Client: How does a nanobody grip a mostly helical site where oily side chains lie among arginines and glutamates? My target is an ArsR family transcriptional regulator from Chryseolinea.

Target sequence: MNFENLITNDRRRKIFDAVMSQPGPFTIKQILSSAPDEGFNYYMVRELLQALTYRGFLTEESIRTNKAKGGRPTTLYILSKASR

Starting nanobody: QVQLAESGGGLVQPGGSLRLSCSASGGSGPILVMGWYRQAPGKQRELVASILIIGPENTNYADSVKGRFTISRDNVEKRVYLEMNNLKPEDTAVYYCNAFDFFSEYWGQGTQVTVSS

Predicted starting complex, target first:
């Protein structure tokens, strides 16, 4: 069995757990900071958050912190309350 | 690679019920999320219901099916179900099982649901 594949599966679970434990709105950077020693990368977190958003488990809010031309909005993610 | 197999579609009268089942097999890692999508002729595929597979159970539904449809999981058998009650003609579509494992999205072949008098 490829040892790299086992580590990758563990990383996916750890990213998921970090997201699901967020007490409020969060950014990709905050998820990366919450488990720095596990080798999370920006791409893995973004793909997870996009997949969860598309399926209704997260919502996104774009926030502009600066009105300067060319400024990029910051995306906040918020865990959706489970609906029946 | 994950393979998904759906069953339970068919023809039913308005107000009737159907239960769709999807089994997952294969793959080398955990499935994170599964769900059901549907596509009616001439329309885009739309999310119907989704359920987290890993961790505590958590579900989401399209507004059009809330209170009528229930998604559930059996993690031991690697199955998800969609119980569809009080079916309406506008629920007529091909229903697709879907899974996401962080690397790829997987789709079943689809099962036809037809709600007609």
């Amino acid at each position: 069995m490829n040892f790299e594949n086992l580590i990758t599966n563990d990383r996916r679970r750890k990213i998921f757990d970090a997201v699901m434990s967020q007490p409020g709105p969060f950014t990709i950077k905050q998820i990366l900071s919450s488990a720095p020693d596990e080798g999370f990368n920006y791409y893995m977190v973004r793909e997870l958050l996009q997949a969860l958003t598309y399926r209704g488990f997260l919502t996104e809010e774009s926030i502009r912190t600066n009105k300067a031309k060319g400024g990029r909005p910051t995306t906040l993610y918020i865990l959706s309350k489970a609906s029946r | 690679q994950v393979q998904l197999a759906e069953s339970g579609g068919g023809l039913v009268q308005p107000g009737g019920s159907l239960r769709l089942s999807c089994s997952a097999s294969g793959g080398s890692g955990p499935i994170l999320v599964m769900g059901w999508y549907r596509q009616a002729p001439g329309k885009q595929r739309e999310l119907v219901a989704s359920i987290l597979i890993i961790g505590p159970e958590n579900t989401n539904y399209a507004d059009s099916v809330k209170g009528r449809f229930t998604i559930s999981r059996d993690n031991v058998e690697k199955r998800v179900y969609l119980e569809m009650n009080n079916l309406k003609p506008e629920d007529t579509a091909v229903y697709y099982c879907n899974a996401f494992d962080f690397f790829s999205e997987y789709w079943g072949q689809g099962t036809q649901v037809t709600v007609s008098s």

Consultant: It has to cover nonpolar surface while leaving each charge either a partner or access to water. All structures and binding effects here are computed rather than measured, reflecting a prediction model's judgment of the interface. Numbering runs sequentially along each chain, with no antibody scheme, and the starting nanobody is the current lead until something outranks it.

Client: The first step is L32F in the binder's CDR1, where leucine only grazes target L48. What happens?

Consultant: Predicted binding is about unchanged, so the edit is left out. The ring reaches target R12 and F16, but binder P30 loses target N9, binder F102 loses target I15, and binder D101 loses its backbone hydrogen bond to R12. These changes may cancel out.

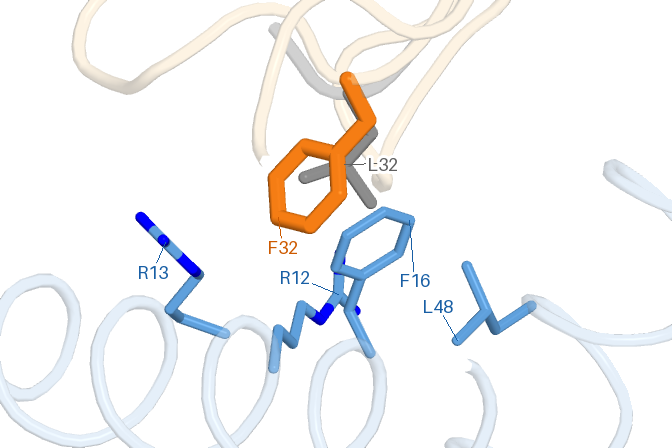
L32F near target R12, R13, F16 and L48, with the old side chain gray, the new one orange and target residues blue. Only one of the repeated predictions is pictured each time, with dashes for its possible hydrogen bonds; the text follows the consensus of the predictions, so the two can differ.

Client: What about F100W in CDR3? The phenylalanine rests against target A51 and R55.

Consultant: That is a predicted loss, and F100 stays. The variant has no reliable pose, so there are no contacts to explain it. Perhaps the larger ring fits poorly in these surroundings.

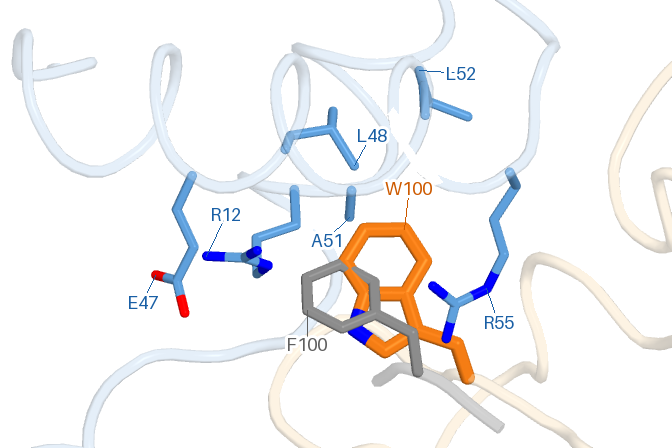
F100W beside target E47, L48, A51 and R55.

Client: Also in CDR3, F102 sits among target R12, I15, M44 and L48. How does F102Y fare?

Consultant: It is expected to be a weaker binder and is dropped. Its placement is uncertain, but tyrosine adds a hydroxyl, which may be costly to bury in a largely nonpolar patch.

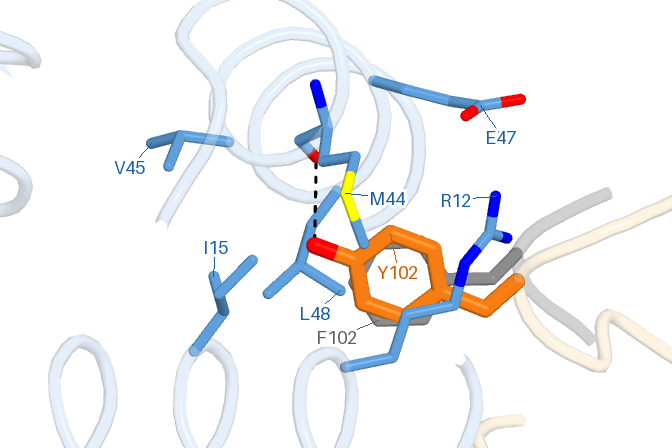
F102Y among target R12, I15, M44 and L48.

Client: Suppose L52M, F102D and E105Y come together. Binder L52, in CDR2, touches target F16, M20 and F57, F102 occupies the patch just described, and E105, in CDR3, forms a salt bridge with target R55.

Consultant: The combination gives a predicted loss, leaving the start as the current lead. No dependable pose emerges. Charging a nonpolar contact or removing a salt bridge could each hurt, but this step cannot separate the three edits.

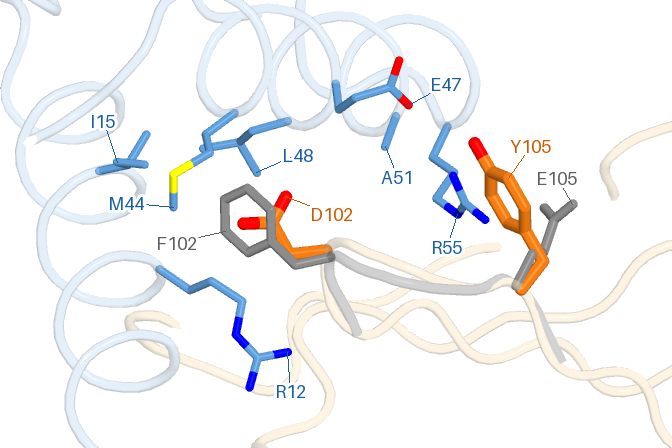
E105Y and F102D laid onto the earlier design's pose, near target R12, M44, L48 and R55.

Client: And V33I, N58R and F103W together? V33 in CDR1 touches target R55, N58 in CDR2 touches target F57, and F103 in CDR3 lies against target T8 and R12.

Consultant: This variant is expected to be a stronger binder and becomes the current lead. I33 keeps R55 and adds the target's L52, R58 keeps F57 and adds target M20, and W103 meets target R12 and M44. The larger side chains plausibly cover more nonpolar surface, though no single edit can take the credit.

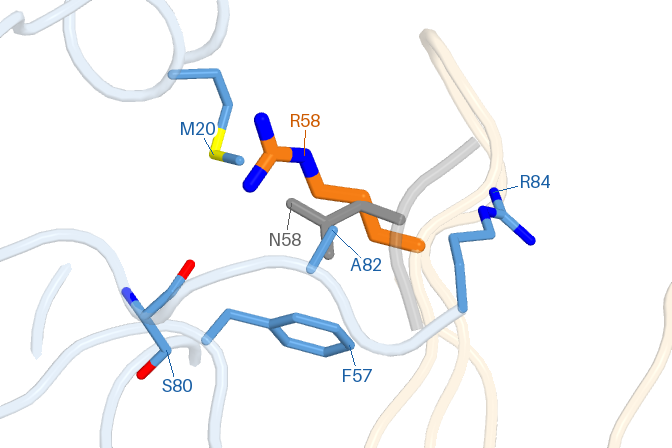
N58R near target M20, F57 and S80.

Client: What does L32F do on this new lead? Here the leucine makes only glancing contact with target F16 and L48.

Consultant: Now it brings a predicted gain and is carried forward. F32 lies against target R12, R13 and F16, while binder I54 picks up R13. An aromatic face suits both arginines and another ring, and this time the neighboring contacts survive, which may explain the difference.

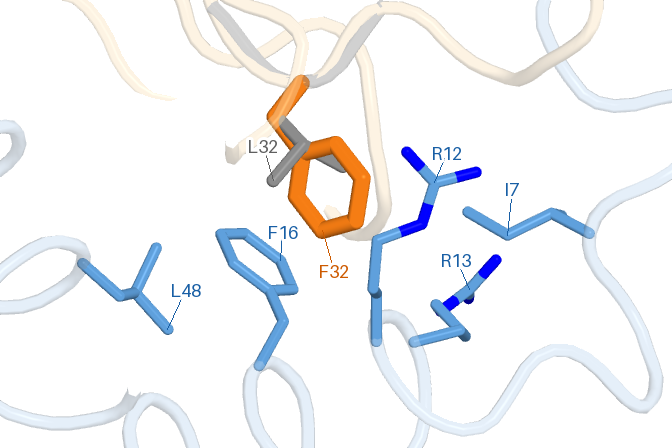
L32F beside target R12, R13, F16 and L48.

Client: Next is F102D alone. In the current lead, F102 contacts target R12 and L48.

Consultant: The predicted loss is large, so phenylalanine remains. The variant cannot be placed with confidence. Aspartate might seem a natural partner for R12, but it probably leaves L48 uncovered and is costly to strip of water.

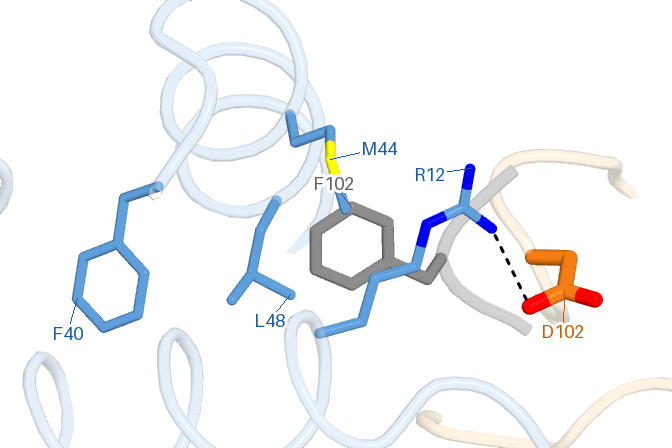
F102D near target R12, F40, M44 and L48.

Client: In CDR2, I54 leans on target R13 and F16. What comes of I54T?

Consultant: A weaker binder is expected, and the edit is set aside. Threonine touches the same residues, so the contacts alone don't explain it. A smaller, more polar side chain may cover F16 less well.

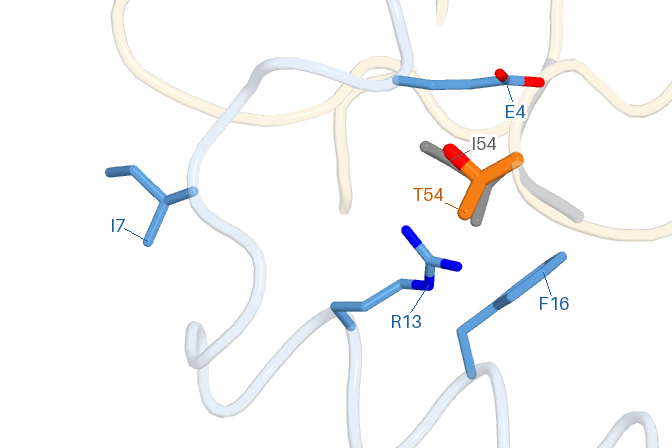
I54T beside target E4, I7, R13 and F16.

Client: How about L52Y, where the binder's leucine nestles against target F16, M20 and F57?

Consultant: That variant is expected to be a much weaker binder, so L52 stays. With no trustworthy pose, I can only infer that a long, rigid ring with a polar tip fits this hydrophobic cluster badly.

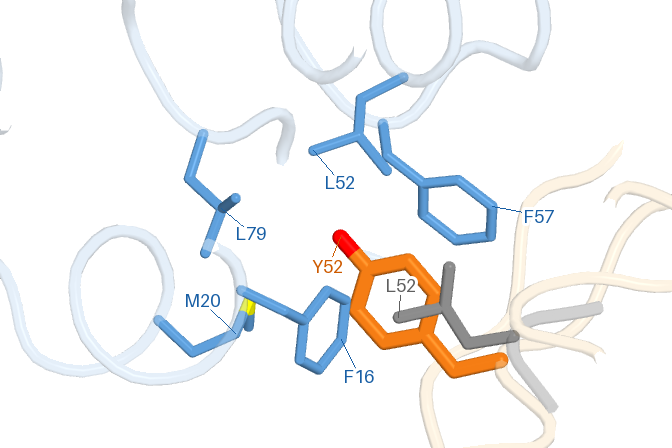
Binder L52Y among target F16, M20, F57 and L79.

Client: I31 in CDR1 has no consistent contact with the target. Does I31N matter?

Consultant: It comes out as a predicted loss and is not kept. Asparagine finds no lasting partner either, although binder S28 now touches target M1. The contacts offer no clear explanation; isoleucine might help shape the loop.

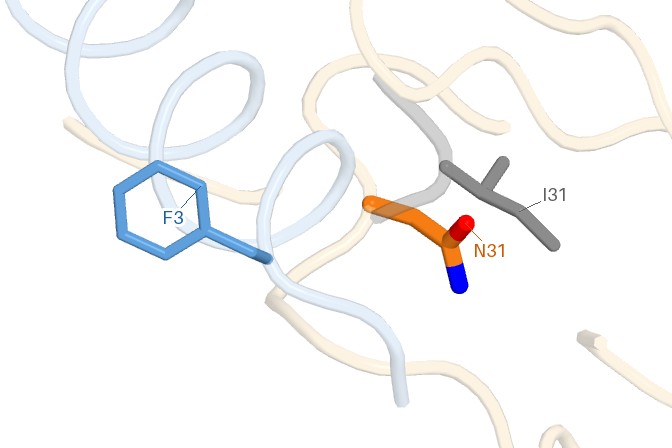
I31N with target F3 nearby.

Client: Back at I54, which touches target R13 and F16, what does I54F do?

Consultant: Predicted binding stays about level, and the current lead stands. The ring keeps both contacts and adds target E4 and I7, while binder I33 reaches target A51. Touching more residues need not help, and isoleucine may already supply enough nonpolar cover.

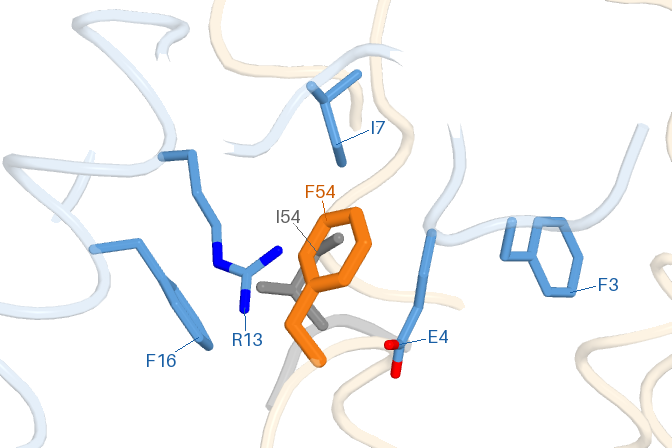
I54F near target E4, I7, R13 and F16.

Client: S50 in CDR2 hydrogen-bonds to the backbone of target R55 and touches target F57. What about S50T?

Consultant: The result is a predicted loss, so serine is retained. Threonine preserves both interactions and also presses against R55, leaving no obvious cause. Its extra methyl may crowd a tight spot.

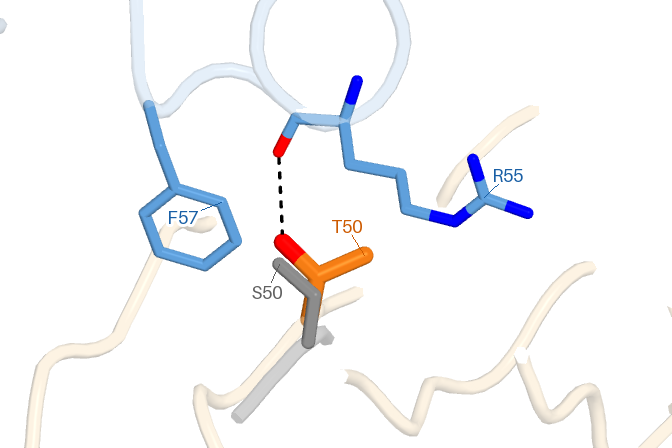
S50T beside target R55 and F57.

Client: The next step applies F100W to the current lead, where F100 still touches target A51 and R55. How does it go?

Consultant: Here it is expected to give a stronger binder, and it is adopted. W100 keeps both contacts and extends to target E47 and L48, spanning more of that helix. The same edit is a predicted loss on the starting design, so the edits kept since then presumably help seat the larger ring.

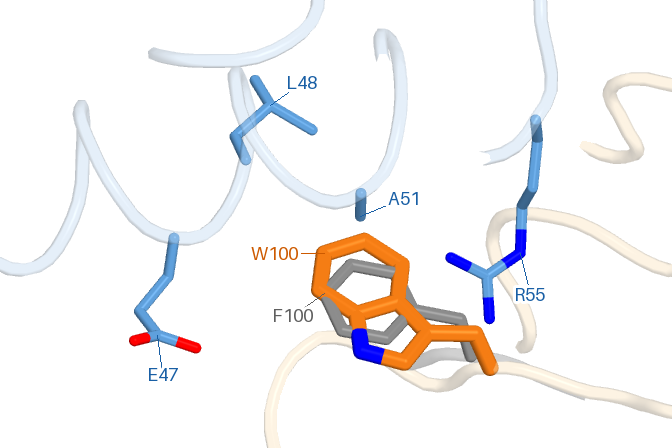
F100W against target E47, L48, A51 and R55.

Client: And E105D, which shortens the side chain that forms the salt bridge with target R55?

Consultant: That is a predicted gain, and it joins the current lead. D105 keeps the bridge, binder R58 gains a hydrogen bond to the backbone of target S80, and binder W103 trades target R12 for E47. The shorter link may let the loops settle more favorably.

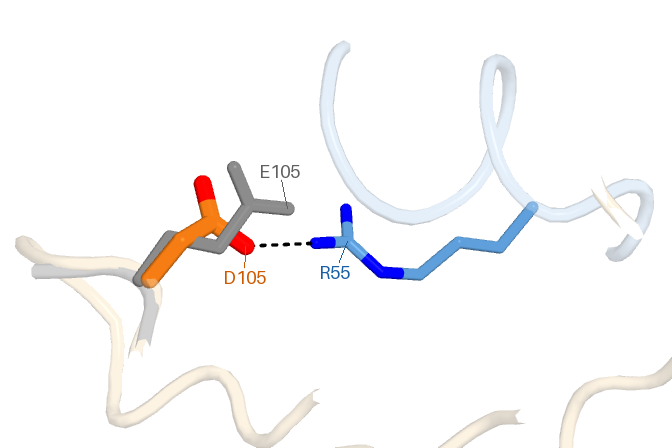
E105D beside target R55.

Client: With those edits in place, F102 touches target R12, M44 and L48. What does F102D do here?

Consultant: Again there is a large predicted loss, and the edit is rejected. No credible pose is found. Even in changed surroundings, this patch seems to need a nonpolar ring.

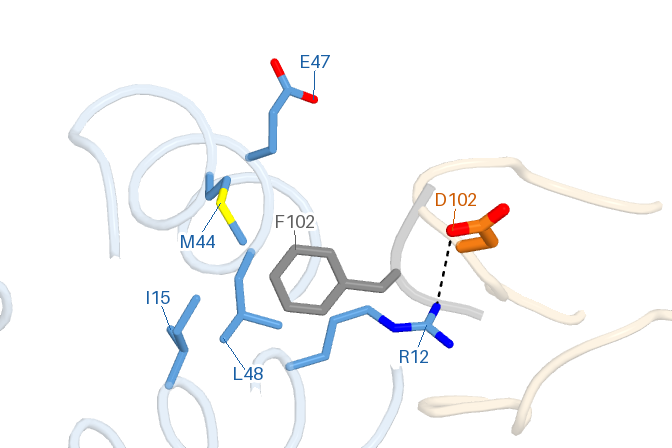
F102D among target R12, I15, M44 and L48.

Client: Its CDR3 neighbor D101 makes a backbone hydrogen bond to target R12. What follows from D101A?

Consultant: Little change in binding is predicted, so D101 stays. Alanine has no persistent target contact, but binder I33 gains target A51 and binder T59 hydrogen-bonds to target S83. Either these compensate or the original bond contributes little.

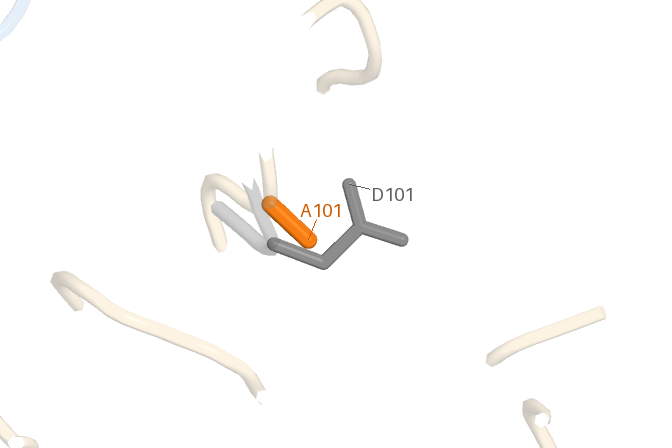
D101A, with no target residue close enough to be drawn.

Client: What about F32V? That CDR1 ring lies against target R12, R13 and F16.

Consultant: A far weaker binder is expected, and F32 is kept. Valine touches only F16. Elsewhere, binder A24, I54 and W103 lose target F3, E4 and E47, respectively. Valine appears too short to reach the arginines, and the ring may also steady the wider interface.

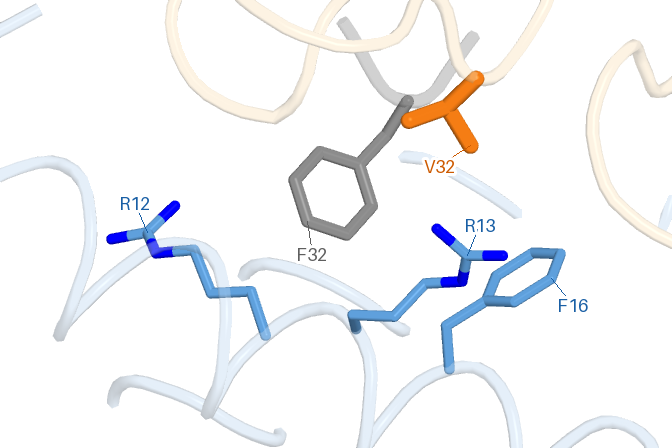
F32V beside target R12, R13 and F16.

Client: Consider I54T, E57V and F102D together. I54 touches target E4, R13 and F16, E57 in CDR2 has no regular partner, and F102 touches target R12, M44 and L48.

Consultant: They produce a large predicted loss, so the current lead holds. The pose shifts, with D102 forming a salt bridge to target R12, T54 keeping only F16, and V57 brushing target S83. Binder P30 gains target R13, and binder W103 gains R12 and a hydrogen bond to the backbone of target M44. However, binder A24 and M34 lose target F3, and binder L52 loses F16. Blame cannot be apportioned, though I54T and F102D are each predicted losses alone, and the new bridge apparently cannot replace the lost packing.

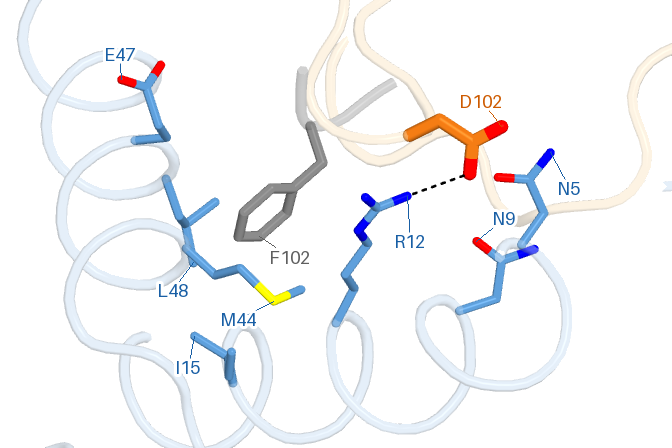
F102D near target R12, I15, M44 and L48.

Client: Which design comes out best overall?

Consultant: The one carrying L32F, V33I, N58R, F100W, F103W and E105D. It is expected to be a much stronger binder than the start, and its interface is predicted with confidence.

Final nanobody: QVQLAESGGGLVQPGGSLRLSCSASGGSGPIFIMGWYRQAPGKQRELVASILIIGPERTNYADSVKGRFTISRDNVEKRVYLEMNNLKPEDTAVYYCNAWDFWSDYWGQGTQVTVSS

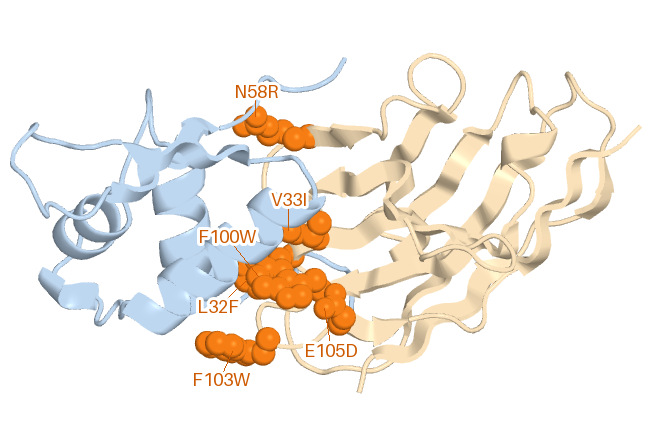
The whole final complex, with the target pale blue, the binder pale orange and side chains that differ from the start as orange spheres.

Client: So what does this target want from a binder?

Consultant: The predictions favor aromatic cover over its helices: binder F32 on target R12, R13 and F16, binder F102 on target R12, M44 and L48, and binder W100 across target E47, L48, A51 and R55. Around target F16, they favor leucine at binder position 52 and a hydrophobe, isoleucine or phenylalanine, at 54. Target R55 suits a short acid at binder position 105, with the small binder S50 bonding to its backbone. Binder I33, R58 and W103 are supported only as a group.

They argue against aspartate or tyrosine at binder position 102, tyrosine at 52, valine at 32, threonine at 50 or 54, and asparagine at 31. Context matters too, since F32 and W100 bring predicted gains only once other edits are in place.